Scientist: Our target is a RusA family crossover junction endodeoxyribonuclease from Betaproteobacteria: MEVCWFTVPGDPVAKGRPRATTIGGKARMYTPAKTERYESRVAVFAQQAMAGRTPADEALEVSIVATMAVPASWSRKKRERALAGELSPLSRPDADNIAKAITDGSNGIVWVDDSRIVSLSVMKLYGETPGVSVRVKTLRYSGGGGE

The starting design is a 94-residue minibinder: DERKALLAQRLNSILAFFYFELHKSGALAGLSLSERIEFRRAFSKVQKVVADDALDADEAAEAVKAFLSRRRKFFRKRGLPEAEQVAEEFKEEL

Modelled complex:
């Protein structure tokens, strides 16, 4: 059974990875404010998708598709190959960190706790409109074919 | 308005997963590069039309149906559902 579908518009952002900055030969670690703002955006869209329903307290399957913008510096030909699926996004943010940002932003809103997630899948691909699309379903324990 | 924005975000998610499943399954691998580019551009146009407001559920389903109908041979060759069935399933998700 489907719990919700939602899309967080905009470039995907990774969860909480400290940024290393080398100034004067010394690494400096900090958590970007951009990460905090992204998780707040995730929460807004998740809350809208739940439409006032209480967080799910069941075993869940969570699927995530991160649509990445094609770098503006790429040639038209390279852009077309990326959009056609011939090139996959290999740059930051990493798929697992995108998933963490989505699940942290959804925690307590879509589900009562991340422990309810028994299946999590993430894919990055190029597209013209960047965003992260989320599908949340309850797991069905049945061999039957009706959906 | 709030209801249209919610519908657009839901439909955007459904469309994103539809494309992802085609990509992941390798269904698009049999197309030439130029055919895949055309497919992606046409699909992105559907995504843009759905994301722009003013569509109701019937209009969104019709846009999806039109996209699929122009590619009927592709779907038949791969044993995928017919355009009418897929469009009806999108309406049911609304």
């Amino acid at each position: 059974m489907e719990v919700c579908w939602f899309t967080v518009p905009g470039d995907p952002v990774a969860k909480g990875r400290p940024r290393a900055t080398t100034i004067g030969g010394k690494a400096r670690m900090y958590t970007p404010a951009k990460t905090e703002r992204y998780e707040s955006r995730v929460a807004v869209f998740a809350q809208q998708a739940m439409a006032g329903r209480t967080p799910a307290d069941e075993a869940l399957e969570v699927s995530i598709v991160a649509t990445m913008a094609v770098p503006a510096s790429w040639s038209r030909k390279k852009r077309e190959r990326a959009l056609a699926g011939e090139l996959s996004p290999l740059s930051r943010p990493d798929a697992d960190n995108i998933a963490k940002a989505i699940t942290d932003g959804s925690n307590g809103i879509v589900w009562v706790d991340d422990s309810r997630i028994v299946s999590l899948s993430v894919m990055k691909l190029y597209g013209e409109t960047p965003g992260v699309s989320v599908r949340v379903k309850t797991l069905r324990y049945s061999g039957g074919g009706g959906e | 308005d709030e209801r249209k924005a919610l519908l657009a975000q839901r439909l955007n998610s459904i469309l994103a997963f539809f494309y992802f499943e085609l990509h992941k399954s390798g269904a698009l691998a049999g197309l030439s590069l130029s055919e895949r580019i055309e497919f992606r551009r046409a699909f992105s146009k559907v995504q843009k039309v759905v994301a722009d407001d003013a569509l109701d559920a019937d209009e969104a389903a019709e846009a999806v149906k039109a996209f699929l109908s122009r590619r009927r041979k592709f779907f038949r060759k791969r044993g995928l559902p017919e355009a009418e069935q897929v469009a009806e399933e999108f309406k049911e998700e609304l």

How does it sit?

Colleague: Its first helix lies across the target's strands, with binder Phe17 against target Trp5, Val65 and Arg135. Its second helix reaches the target's Glu80, Leu83 and Glu86. All structures and outcomes here are model predictions, so experiments could show something different.

Scientist: That design is our first reference. What do serine in place of Leu6, phenylalanine in place of Leu33 and leucine in place of Glu93 do to the interaction?

Colleague: They are predicted to loosen it greatly. The original residues meet target Gln48, Glu86 and Trp5, respectively. This candidate has no reliable placement, and no single mutation can be blamed.

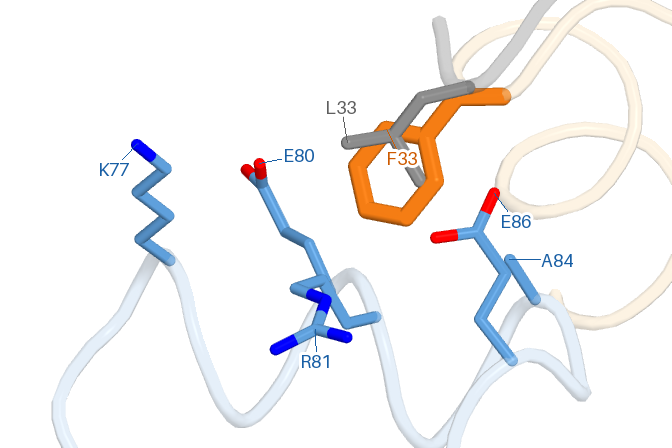
Phenylalanine (orange) in place of Leu33 (gray), with target residues including Glu80, Arg81 and Glu86 in blue. In every panel, a dashed line is a polar contact in that particular model; the text follows the consensus of the predictions, so the two can differ.

Scientist: How would the binder fare with glutamine in place of Asn12, valine in place of Ile14 and leucine in place of Glu93?

Colleague: Far worse than the reference, by prediction. Asn12 only grazes the target, while Ile14 and Glu93 contact its Trp5. Disturbing those contacts may matter, but no dependable pose emerges to check.

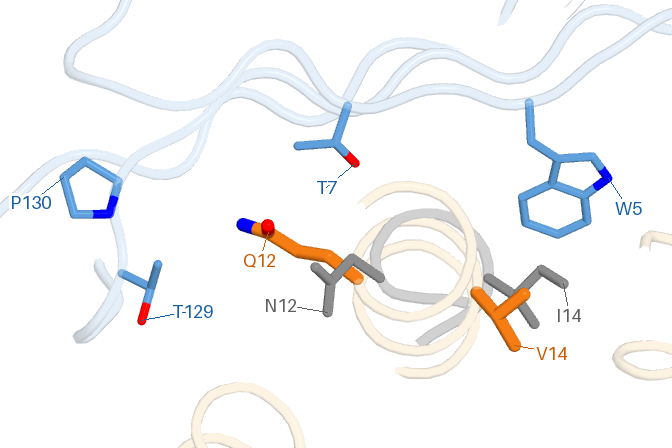
Glutamine in place of Asn12 and valine in place of Ile14, with target Trp5 and Thr7.

Scientist: Leucine in place of Ala16: gain, loss or wash?

Colleague: A predicted loss. Alanine skims target Ser133, whereas leucine reaches Val65. However, binder Leu6 and Gln9 lose contacts, suggesting that the bulk unsettles the first helix.

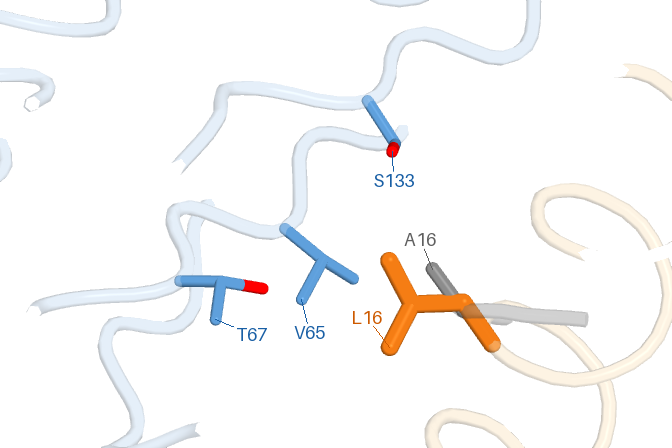
Leucine in place of Ala16, with target Val65, Thr67 and Ser133.

Scientist: Is asparagine in place of Gln9 an improvement?

Colleague: Yes, a predicted improvement, and it becomes the reference. Glutamine touches target Phe45 and bonds to Thr7 through the binder's backbone. Asparagine rests against Thr7 and hydrogen-bonds to that residue's backbone, which the shorter amide may reach more comfortably.

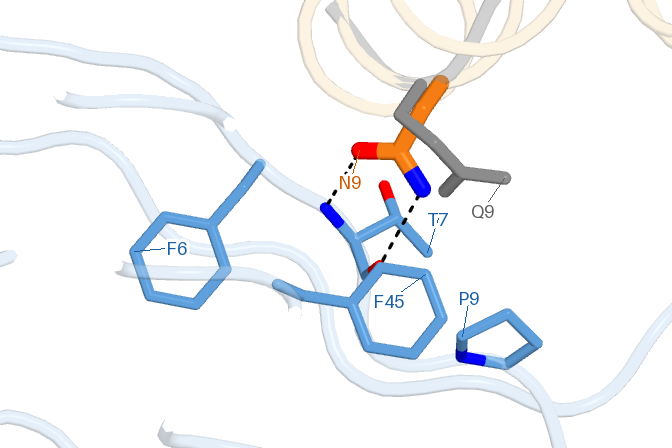
Asparagine in place of Gln9, with target Phe6, Thr7 and Phe45.

Scientist: With methionine in place of Tyr19, glutamate in place of Ala42 and valine in place of Ala51, is affinity gained or lost?

Colleague: Computed affinity falls. Tyrosine leans on target Leu125, and methionine finds no lasting partner. The other positions stay off the target, so the missing ring is a plausible but unproven cause.

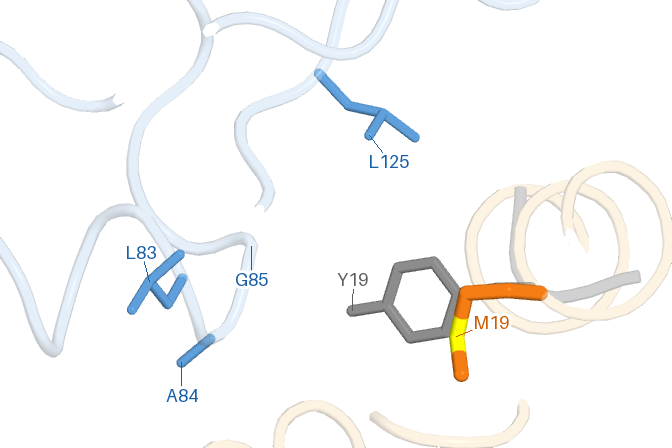
Methionine in place of Tyr19, with target Leu83 and Leu125.

Scientist: Claim: alanine in place of Asn9 makes a better binder. Agree?

Colleague: Disagree; it is expected to bind worse. Alanine bonds to target Thr7 through its backbone, but has no amide side chain to offer, which probably costs it. Binder Glu21 also loses its salt bridge to target Arg135.

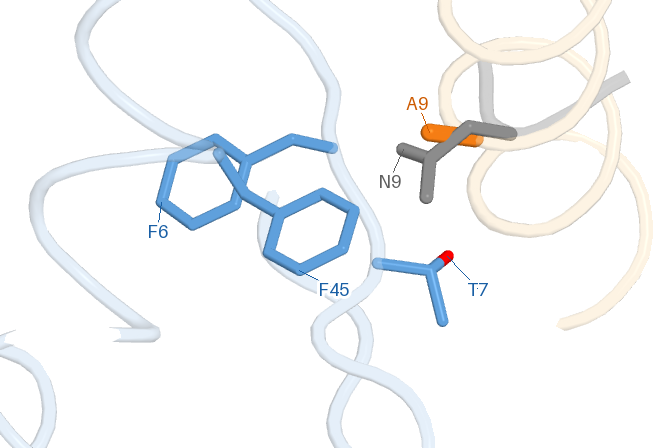
Alanine in place of Asn9, with target Phe6, Thr7 and Phe45.

Scientist: What happens with valine in place of Ile14, tryptophan in place of Tyr19 and proline in place of Glu21?

Colleague: The modelled interaction loosens drastically. The original residues engage target Trp5, Leu125 and Arg135, respectively, and the candidate has no trustworthy pose. Proline could disrupt the first helix, though its effect isn't isolated.

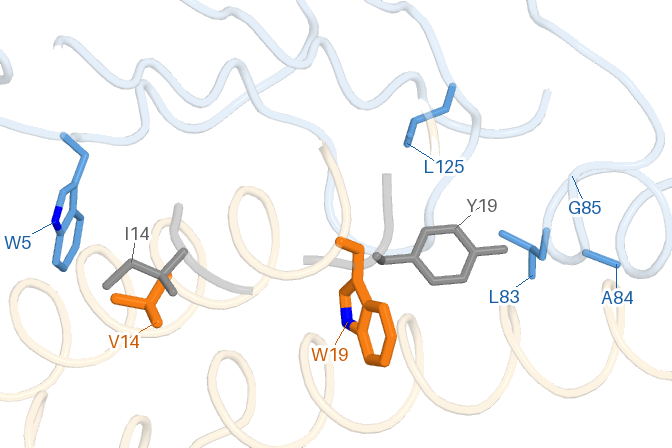
Tryptophan in place of Tyr19 and valine in place of Ile14, with target Trp5 and Leu125.

Scientist: How would asparagine in place of Ser13 fare?

Colleague: Likely better, according to the prediction, so it becomes the reference. Like serine, it hydrogen-bonds to the backbone of target Phe6 and Val134, and it also bonds to Arg135. That extra reach seems to outweigh the loss of binder Glu21's salt bridge and some Phe17 packing.

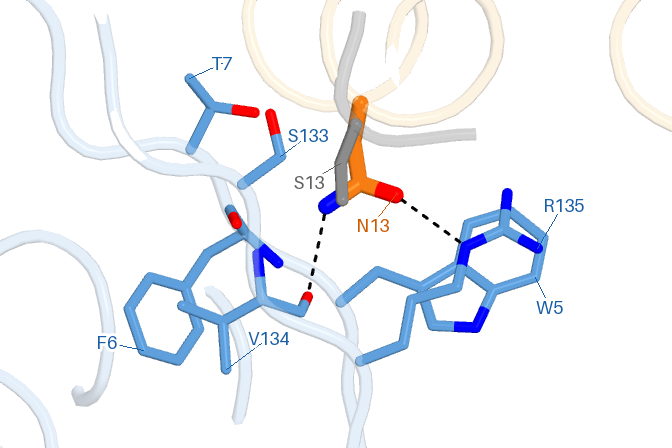
Asparagine in place of Ser13, with target Phe6, Val134 and Arg135.

Scientist: Quick check on methionine in place of Asn9, tyrosine in place of Lys24 and lysine in place of Ser44?

Colleague: A large predicted loss. Methionine trades the hydrogen bond to target Thr7 for contact with Phe45. Position 24 stays unengaged, while the new lysine pairs with target Glu128. Losing the amide may matter, as with alanine, but the effects are entangled.

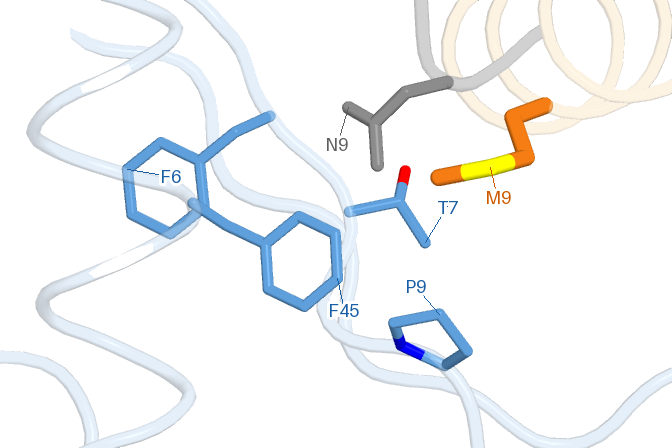
Methionine in place of Asn9, with target Thr7 and Phe45.

Scientist: Does arginine in place of Leu33 improve on the reference?

Colleague: No, it's a big predicted step backward. Leucine rests against target Glu86. Arginine adds a salt bridge there, but sits near the target's positive Arg81, and repulsion may contribute. Binder Asn13 also loses its bond to target Arg135.

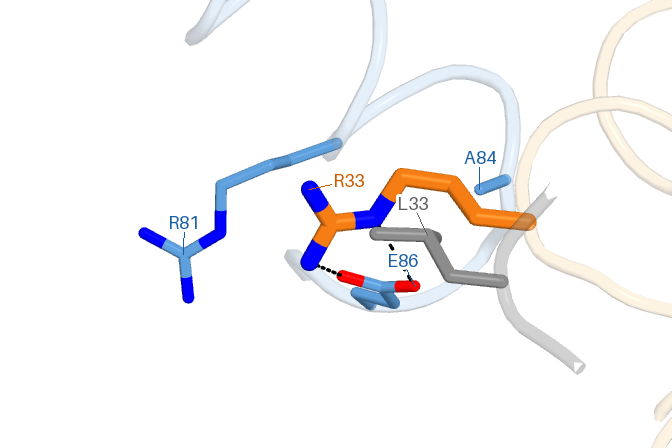
Arginine in place of Leu33, with target Arg81, Ala84 and Glu86.

Scientist: Do methionine in place of Phe20, glutamine in place of His23 and histidine in place of Arg40 gain or lose affinity?

Colleague: They gain predicted affinity, and all carry into the new reference. Methionine keeps phenylalanine's contacts with target Val65 and Met123 and adds Leu125. His23 only touches Met123, whereas glutamine hydrogen-bonds to the backbone of target Leu83 and Tyr126. Arg40 bonds to both too, and histidine retains the Leu83 bond. Flexible packing and a well-placed amide may help, but the credit belongs to the set.

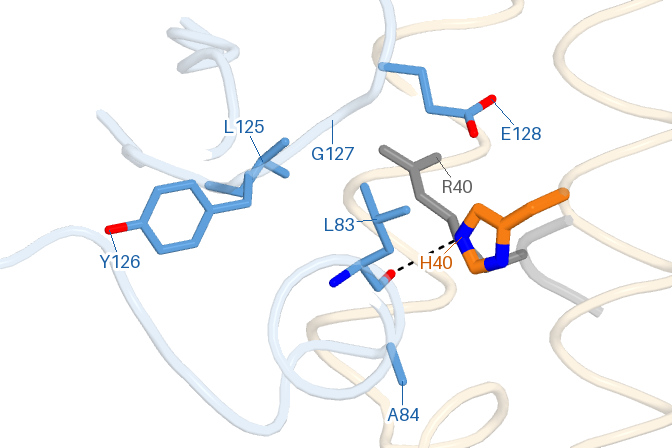
Histidine in place of Arg40, with target Leu83, Ala84 and Tyr126.

Scientist: Suppose I claim that phenylalanine in place of Glu93 binds better.

Colleague: I disagree; predicted binding is much worse. In this reference, the glutamate lies against target Trp5 and forms a salt bridge with Arg135. Phenylalanine keeps neither contact, so the negative charge appears useful.

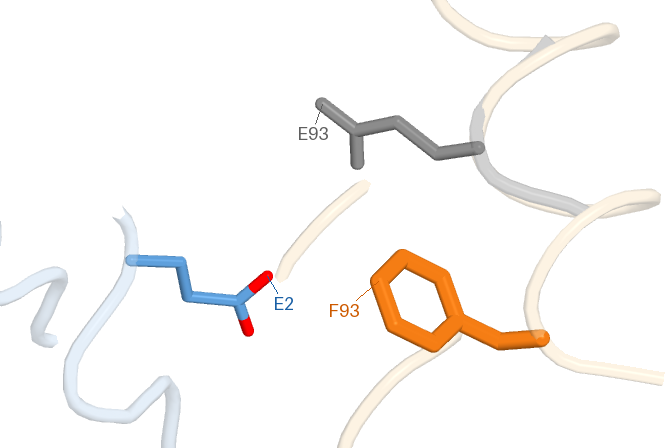
Phenylalanine in place of Glu93, with target Glu2 and the old binder overlaid on the new pose.

Scientist: What do arginine in place of Leu6, arginine in place of Leu33 and asparagine in place of His40 do?

Colleague: They sharply loosen the predicted interaction. Position 6 loses target Gln48, and position 33 moves from Glu80 to Glu86, again near Arg81. Asparagine keeps the bond to target Leu83 and adds Tyr126, but the binder shifts and its Asn13 loses hydrogen bonds. The cause can't be singled out.

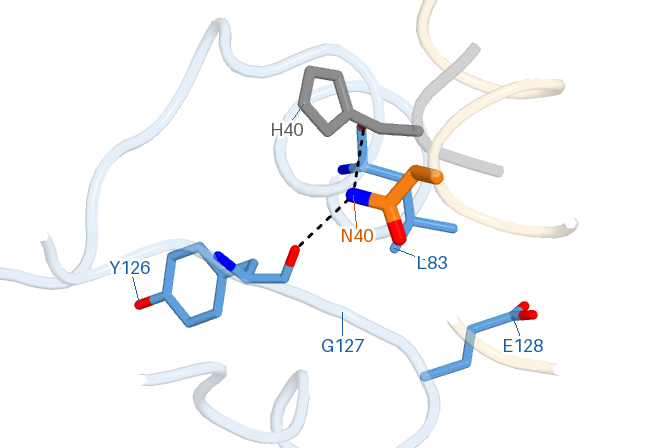
Asparagine in place of His40, with target Leu83 and Tyr126 and the old binder overlaid on the new pose.

Scientist: Were the binder to carry threonine in place of Asn13, how would it fare?

Colleague: Far worse, the prediction says. Threonine bonds to target Thr7 but gives up asparagine's bonds to Phe6, Val134 and Arg135. Its short, branched shape probably bridges those strands poorly.

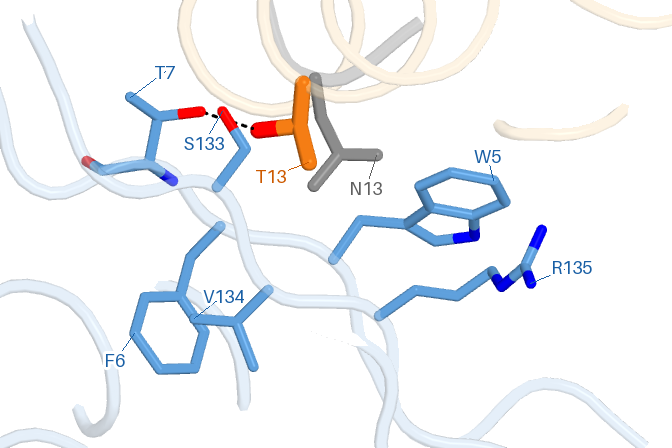
Threonine in place of Asn13, with target Thr7, Val134 and Arg135.

Scientist: Arginine in place of Leu33, alone on this reference: gain, loss or wash?

Colleague: A computed loss. Leucine sits against target Glu80, while arginine merely brushes Glu86. No close approach to Arg81 appears this time, so repulsion can't be the whole story; leucine may simply fit better.

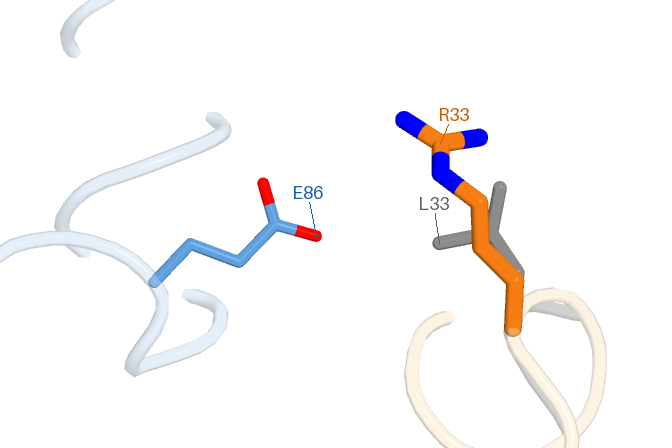
Arginine in place of Leu33, with target Glu86 and the old binder overlaid on the new pose.

Scientist: Is alanine in place of Ile37 an improvement?

Colleague: No, a major predicted setback. Isoleucine only grazes target Arg76 and Glu80, so losing those contacts hardly explains it. The pose shifts and the first helix loses contacts, hinting that isoleucine helps position the binder.

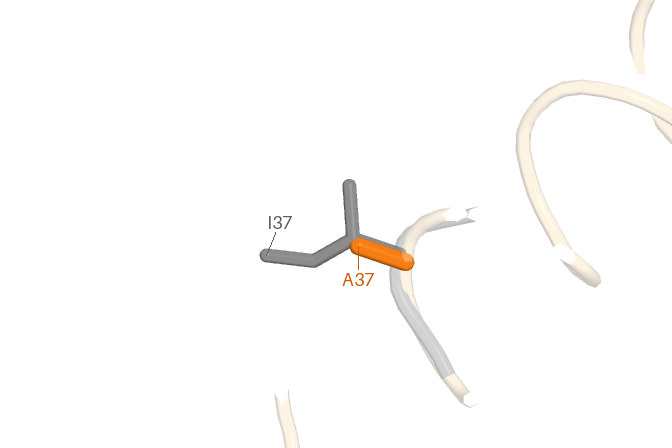
Alanine in place of Ile37, with the old binder overlaid on the new pose and no target residue close enough to draw.

Scientist: Does tryptophan in place of Phe17 gain or lose affinity?

Colleague: It loses a great deal of predicted affinity. Phenylalanine nestles against target Ser63 through Val65 and Ser133 through Arg135. With tryptophan no credible pose appears, perhaps because the larger ring doesn't fit.

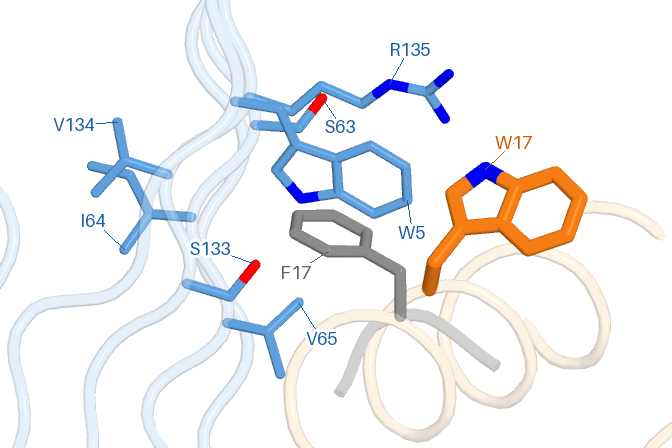
Tryptophan in place of Phe17, with target Trp5, Val65 and Arg135.

Scientist: Which design comes out best overall?

Colleague: The one carrying Asn9, Asn13, Met20, Gln23 and His40. It is predicted to bind far better than the start, with a confidently modelled interface: DERKALLANRLNNILAFFYMELQKSGALAGLSLSERIEFHRAFSKVQKVVADDALDADEAAEAVKAFLSRRRKFFRKRGLPEAEQVAEEFKEEL

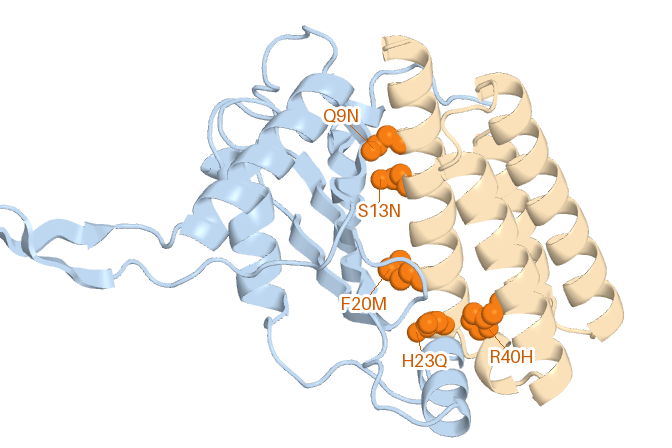
The final complex, with the target pale blue, the binder pale orange and side chains that differ from the start as orange spheres.

Scientist: So what does this target want from a binder?

Colleague: The predictions favor a helix that offers amides to the target's exposed backbone: Asn9 to target Thr7, Asn13 to Phe6 and Val134, and Gln23 to Leu83 and Tyr126. Between them belongs nonpolar packing, with binder Phe17 and Met20 around target Val65 and binder Tyr19 on target Leu125. Met20, Gln23 and His40, which also bonds to target Leu83, are supported only as a group.

They also favor keeping the binder's acidic Glu93 near target Arg135, and its aliphatic Leu33 and Ile37. They argue against extra bulk at binder positions 16 and 17, removing the amides at 9 and 13, and arginine at 33, even where it gains a salt bridge.